A lone leucine, set on a strand near threonines and acidic side chains, marked the site on the target, a polyketide cyclase from Micrococcaceae.

Target sequence: MNEPQAQTHTAEKSVSASGFVAASPHALYEYLRDPRNQAAVDGSGMIRAASADPGSEGEAVQGALDSEGQVFVMDMLWTDGTTKYQVENTVTRIGDDGIEWLVADYGNDPQGWRWGWLFETAEGGTSVTNYCDWSDITDPKVLEAKGFPVVDPEKIAVTVRNLQERFS

Starting binder, a 66-residue miniprotein: VSFEEFDFDSDDYDELIAEFRDHAQVRKVARKLAAMPPPGGPADEREQRRLQRSLFYALRGARRAQ

Computed backbone of the complex, before any changes:
Amino acid sequence: MNEPQAQTHTAEKSVSASGFVAASPHALYEYLRDPRNQAAVDGSGMIRAASADPGSEGEAVQGALDSEGQVFVMDMLWTDGTTKYQVENTVTRIGDDGIEWLVADYGNDPQGWRWGWLFETAEGGTSVTNYCDWSDITDPKVLEAKGFPVVDPEKIAVTVRNLQERFS
Amino acid sequence: VSFEEFDFDSDDYDELIAEFRDHAQVRKVARKLAAMPPPGGPADEREQRRLQRSLFYALRGARRAQ
């Protein structure tokens, strides 16, 4: 039995993992636009669930995402394995080429880091990248407090392998 | 133009709102923002800013989809 492959990448202000998934970009968009499915493939250990919480301003979507500007809440577990918290994510790009969002601690403004997916057509399927990017953080206190990269690229590779397995 | 540079009091904003009034996400957020009373302090300012951010991305997404 062949093991799925996912390759990690580390840059100055981003970490990612990429791999081939035997599904079209549109099929991946349809699957991942539902935050419950993002939670299902998460390899970081940080996503507990897509939350039913309406958001700090009552605008959160309770289902599959379809538009930039939508907000969704996720129940999270910090890297210590014990601290529970929530994030409010604002969608910044969504379609057959990928899904991206700004992350904010619940009730707070985003501070400039993003998570997302890139979908690039490849023979027989899609070259998929899952990434975290913190290049827009300007406040050095935020950089110090969060300690980027928060998620080891090898755990991002687990997420990609889980997605590969789902579409295998 | 970034969210931080966007002017919600501009003629450009008014034109975008008029053009995309029937877009579901734009309408939802624009109604909520319009119903907000003037901010009375930091919590109200955060609420306004969050709704403005959602609206900015909704307008940008609506225009790109044309």

Every structure and every effect on binding was computed, not measured. The binder met the target's strands and loops mainly through its third helix.

## Round 1: Y57S

Binder Y57, on helix 3, lay against target E68, T92 and L102. The predicted call on Y57S was far worse. No reliable pose emerged, probably because serine was too small to cover the surface under the ring. The starting binder remained the working design.

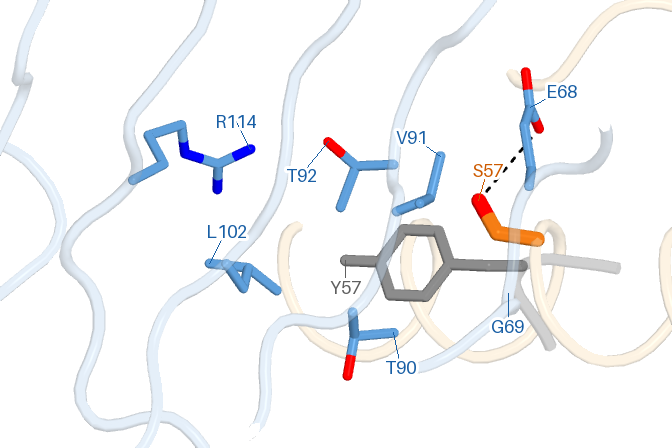
Y57S, with the old side chain in gray, the new one in orange, and target residues including E68, T92 and L102 in blue. Dashes in these pictures mark polar contacts in a single prediction; only those that persist from model to model count as bonds in the text.

## Round 2: R50H and S54Y

On helix 3, binder R50 touched target E57 and E59, paired with E88 and hydrogen-bonded to the N108 backbone. Binder S54 hydrogen-bonded to the backbone of target G69. With both changes, the binder was predicted to bind far less strongly. It could not be placed with confidence, whether from lost charge or added bulk, and both were dropped.

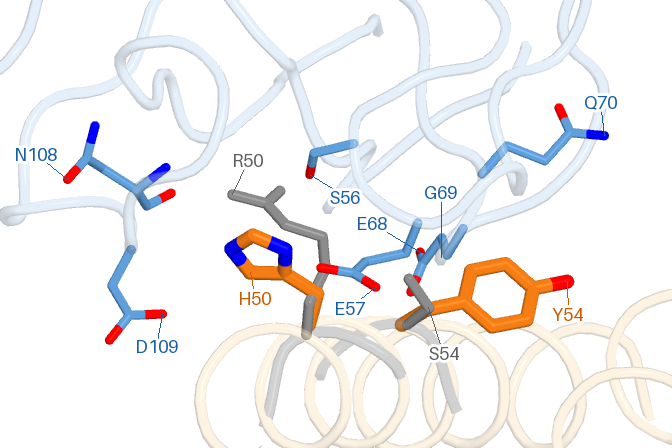
R50H and S54Y overlaid on the earlier pose, near target E57, G69 and N108.

## Round 3: E47R

Binder E47, on helix 3, rested against the like charge of target E57. The modelled binding verdict on E47R was an improvement. R47 formed a salt bridge with that glutamate, so relief of repulsion was a likely reason. Binder K32 and L51 gained contact with target E59, while binder R50 lost it and binder R60 lost its hydrogen bond to target T92. E47R entered the working design.

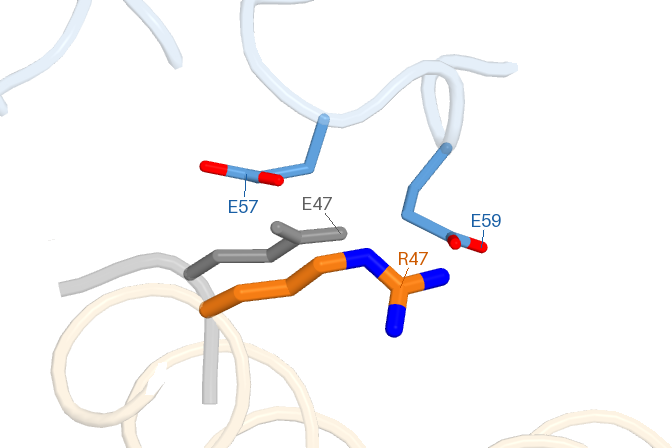
E47R beside target E57 and E59.

## Round 4: A58R and R64V

Late in helix 3, binder A58 grazed target E68 and G69, and binder R64 had a salt bridge to E68. Predicted affinity showed a large decline from the working design. No dependable complex formed; crowding at 58 or the lost charge at 64 could have been responsible. Neither was kept.

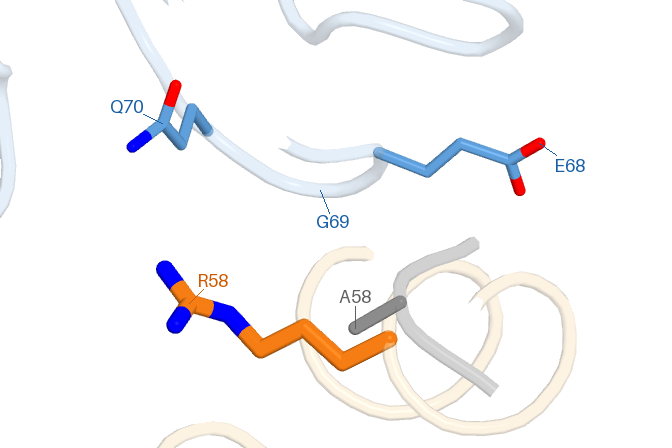
A58R near target E68, G69 and Q70.

## Round 5: R49A

Binder R49, on helix 3, made a salt bridge with target D109. R49A drew a computed call of far worse. The pose became uncertain, suggesting that this charge pair helped anchor the helix to the target loop. R49 stayed.

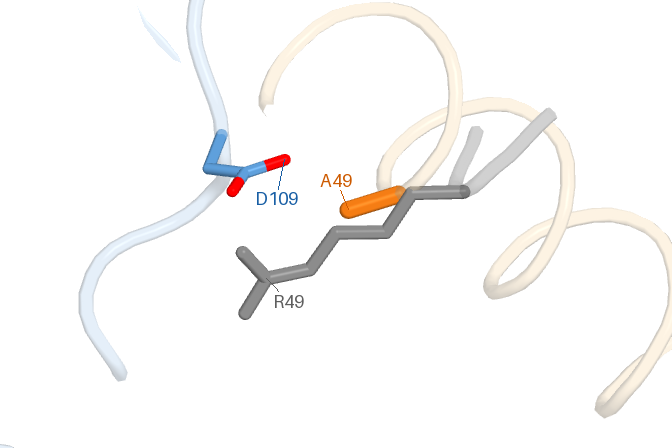
R49A opposite target D109.

## Round 6: L51H

Binder L51, on helix 3, leaned on target E59. Given L51H, the binder was expected to bind more strongly. H51 settled against target E57, and binder K32 left target E59 for the E57 backbone. Binder R50 gained a salt bridge to target E59, and binder R60 regained the target T92 backbone. A polar ring plausibly suited this acidic loop better than leucine. L51H was carried forward.

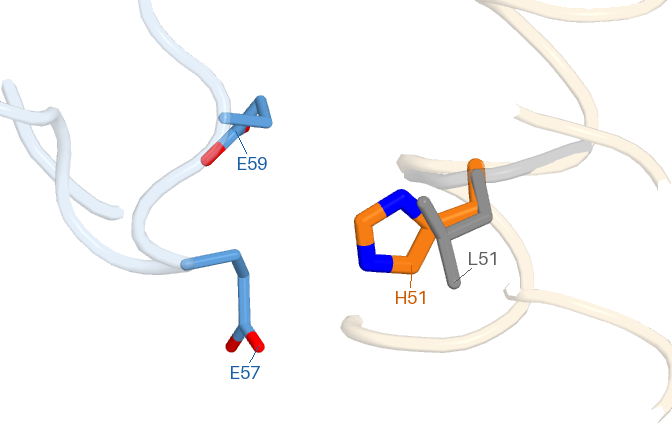
L51H beside target E57 and E59.

## Round 7: Q25K and S54Q

Binder Q25, on helix 2, touched target S67, while binder S54 sat hydrogen-bonded against target G69. The verdict was that predicted binding worsened greatly. K25 still touched S67; Q54 contacted target G69 and V71 without the hydrogen bond. Binder K32 lost its bond to target E57, and binder R49 its salt bridge to target D109. The longer glutamine may have displaced the helix, though neither change was isolated. Both were discarded.

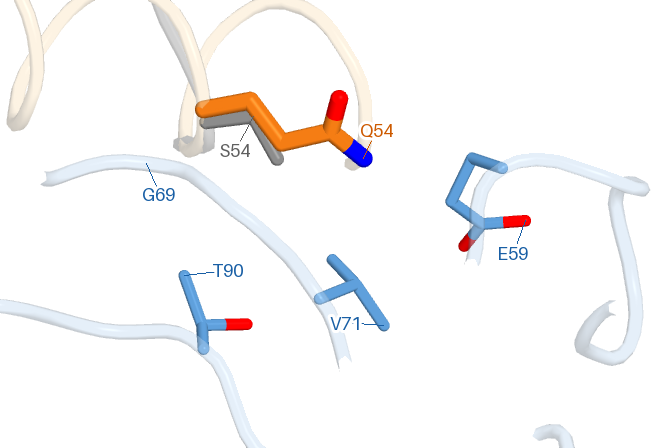
S54Q near target G69, V71 and T90.

## Round 8: K28H and R50L

Binder K28, on helix 2, had no lasting target contact; binder R50 hydrogen-bonded to target S56 and paired with E59 and E88. Modelled affinity fell far below that of the working design. L50 only brushed those partners. New contacts from binder K32 and R46 to target G58 and N108, respectively, apparently could not replace the salt bridges. The pair was set aside.

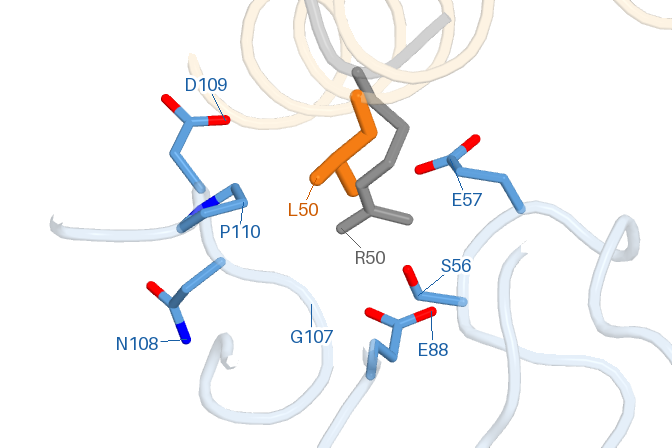
R50L near target S56, E57 and E88.

## Round 9: S10G and R46H

Binder S10, in a loop, made no consistent target contact. Binder R46, on helix 3, hydrogen-bonded to the target G107 backbone and touched D109. The predicted call was worse. H46 kept the hydrogen bond but lay against target N108 instead, and binder R64 lost touch with target R93. Less positive charge near D109 was one possible cause. Neither change was retained.

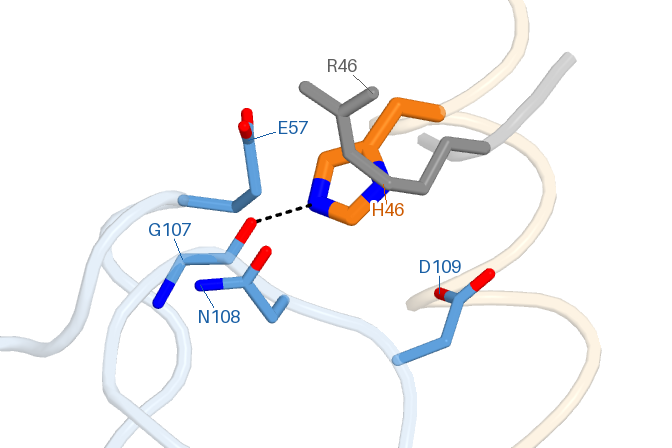
R46H near target E57, G107, N108 and D109.

## Round 10: K32R

Binder K32, on helix 2, hydrogen-bonded to the target E57 backbone. With K32R, the binder was predicted to bind about as strongly. R32 rested on target E59 instead; either positive side chain seemed acceptable beside this loop. The working design kept lysine.

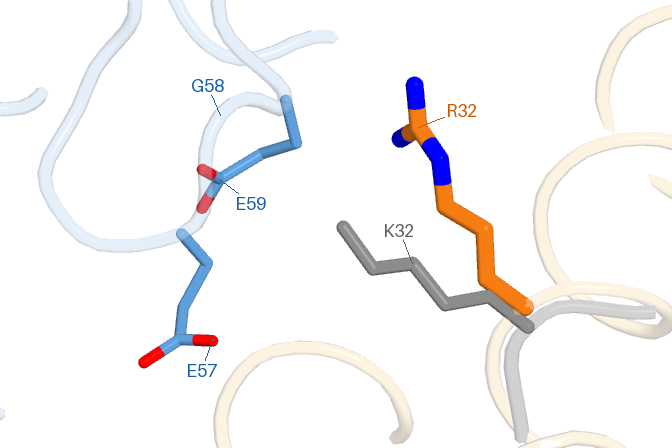
K32R beside target E57, G58 and E59.

## Round 11: Q25W and Y57T

Binder Q25 met target S67, and binder Y57 covered target E68, T92 and L102. The computed binding verdict was a severe worsening, and no trustworthy pose was found. Losing the ring, as in round 1, could have explained it, leaving the tryptophan's effect unknown. Both were dropped.

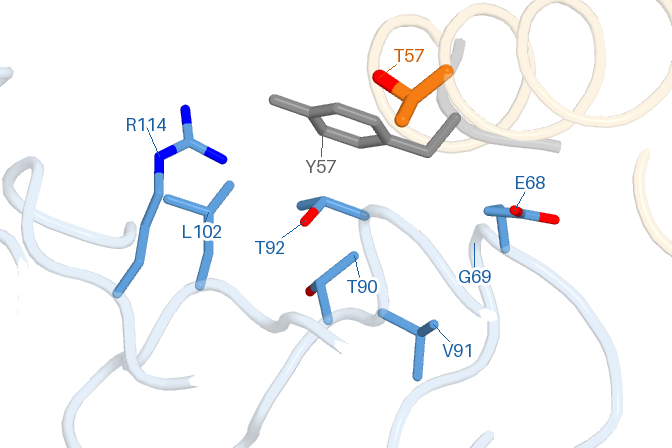
Y57T overlaid on the earlier pose, near target E68, T92 and L102.

## Round 12: R46H

Binder R46, which contacted target G107 and D109, was now changed alone. Predicted affinity declined from the working design. H46 held the G107 hydrogen bond and touched target N108 and D109, while binder K32 lost its bond to target E57. Histidine was thus costly even without S10G, perhaps because it is mostly neutral. R46 stayed.

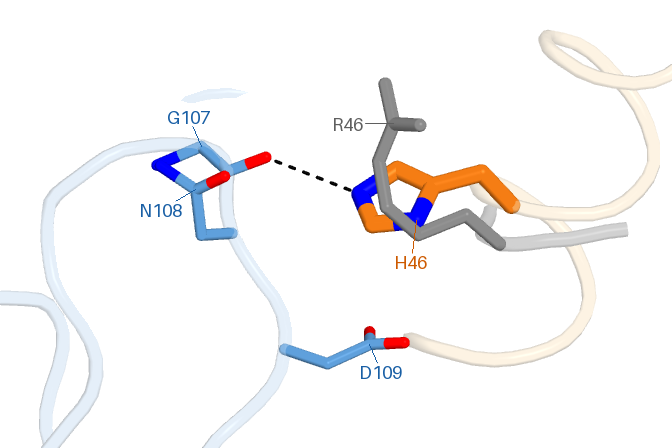
R46H beside target G107, N108 and D109.

## Round 13: Y13A and R47S

Binder Y13, on helix 1, had no regular target contact; binder R47 formed a salt bridge with target E57. So changed, the binder was expected to bind more strongly. S47 hydrogen-bonded to E57. Binder K32 moved from the target E57 backbone to a salt bridge with E59, binder R46 reached target N108, and binder R64 left target R93. Position 47 apparently did not require positive charge, but the gain could not be assigned to either change. Both joined the working design.

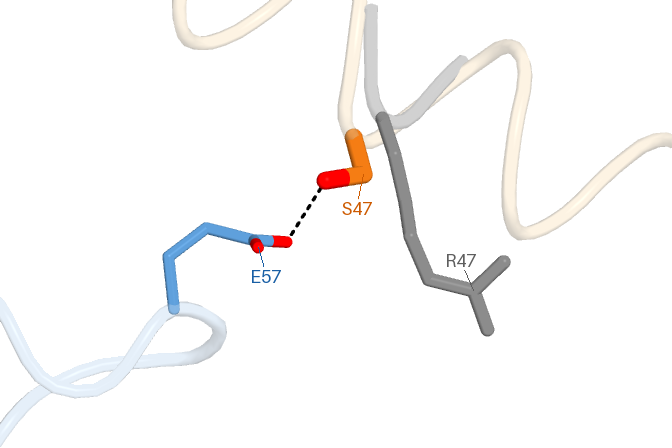
R47S beside target E57.

## Round 14: S47H and Y57H

Binder S47 hydrogen-bonded to target E57, and binder Y57 lay across target E68, T92 and L102. Computed affinity dropped steeply, and the binder's placement was unresolved. A smaller, more polar ring may have been a poor substitute for tyrosine, although H47 could also have contributed. Neither was adopted.

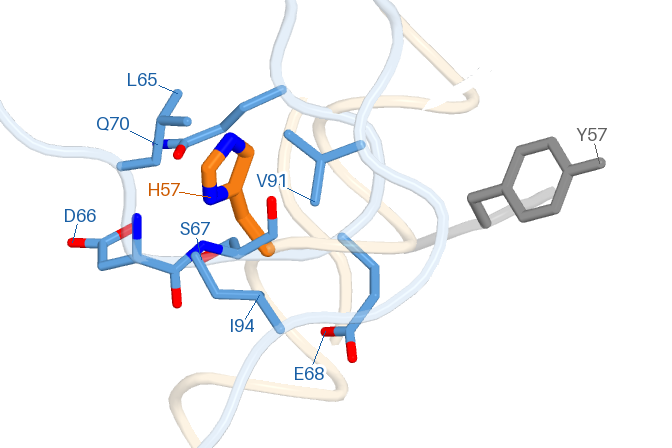
Y57H overlaid on the earlier pose, near target S67, E68 and V91.

## Round 15: R50L

Binder R50 now touched target E57 and V71 and paired with E59. The predicted verdict on R50L alone was much weaker binding. L50 kept only the E57 contact, which pointed to a need for arginine's charge and reach. R50 was retained.

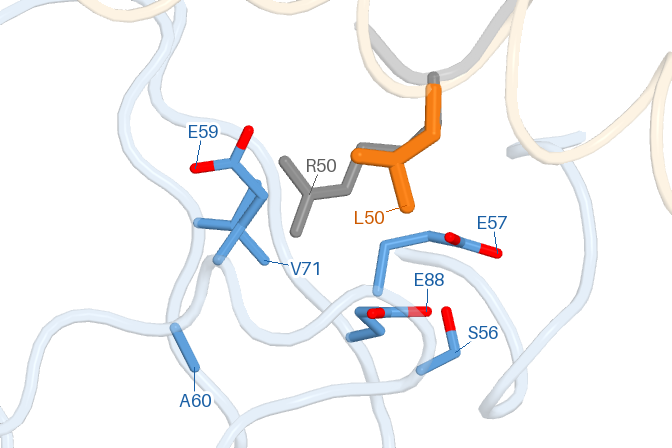
R50L among target E57, E59, V71 and E88.

## Round 16: S54L

Binder S54 fitted against target G69 and hydrogen-bonded to its backbone. Modelled affinity for S54L declined sharply from the working design. No credible pose remained, probably because leucine added bulk at a close approach and removed the hydroxyl. S54 stayed.

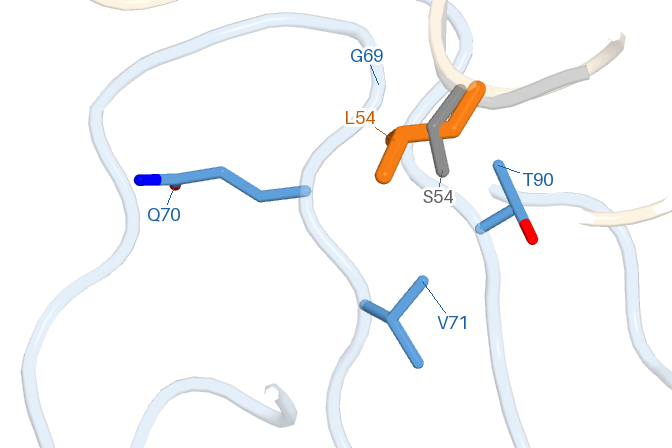
S54L overlaid on the earlier pose, near target G69, Q70 and V71.

## The final design

The best design came from round 13. It carried Y13A, E47S and L51H relative to the start and was predicted to bind far better, with a confidently modelled interface.

Final sequence: VSFEEFDFDSDDADELIAEFRDHAQVRKVARKLAAMPPPGGPADERSQRRHQRSLFYALRGARRAQ

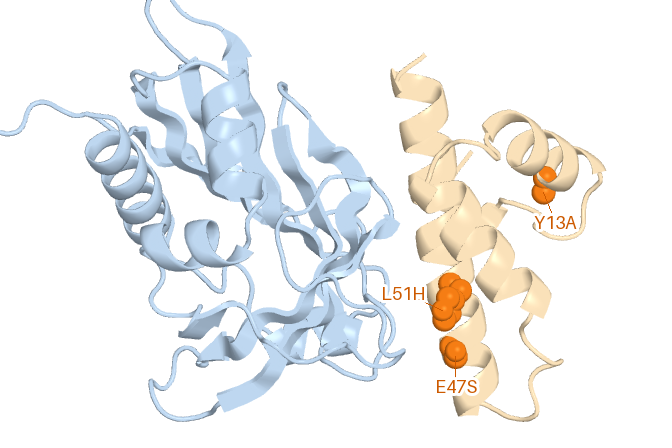
The final complex, with the target in pale blue, the binder in pale orange, and side chains that differ from the start as orange spheres.

The predictions favored a positively charged helix face against this acidic site: binder R49 and R53 paired with target D109, binder R50 with target E59, and binder R46 beside target N108. R53 was never varied, nor was binder R60, which hydrogen-bonded to the target T92 backbone. They also favored tyrosine at binder position 57, over target E68, T92 and L102, and a small hydrogen-bonding serine at binder position 54, against target G69.

Beside target E57 and E59, the preferred binder residues were polar: serine or arginine at 47, histidine at 51, and lysine or arginine at 32. The predictions argued against an acid at 47, bulk at 54, a smaller residue at 57, and giving up the arginine at 46, 49 or 50.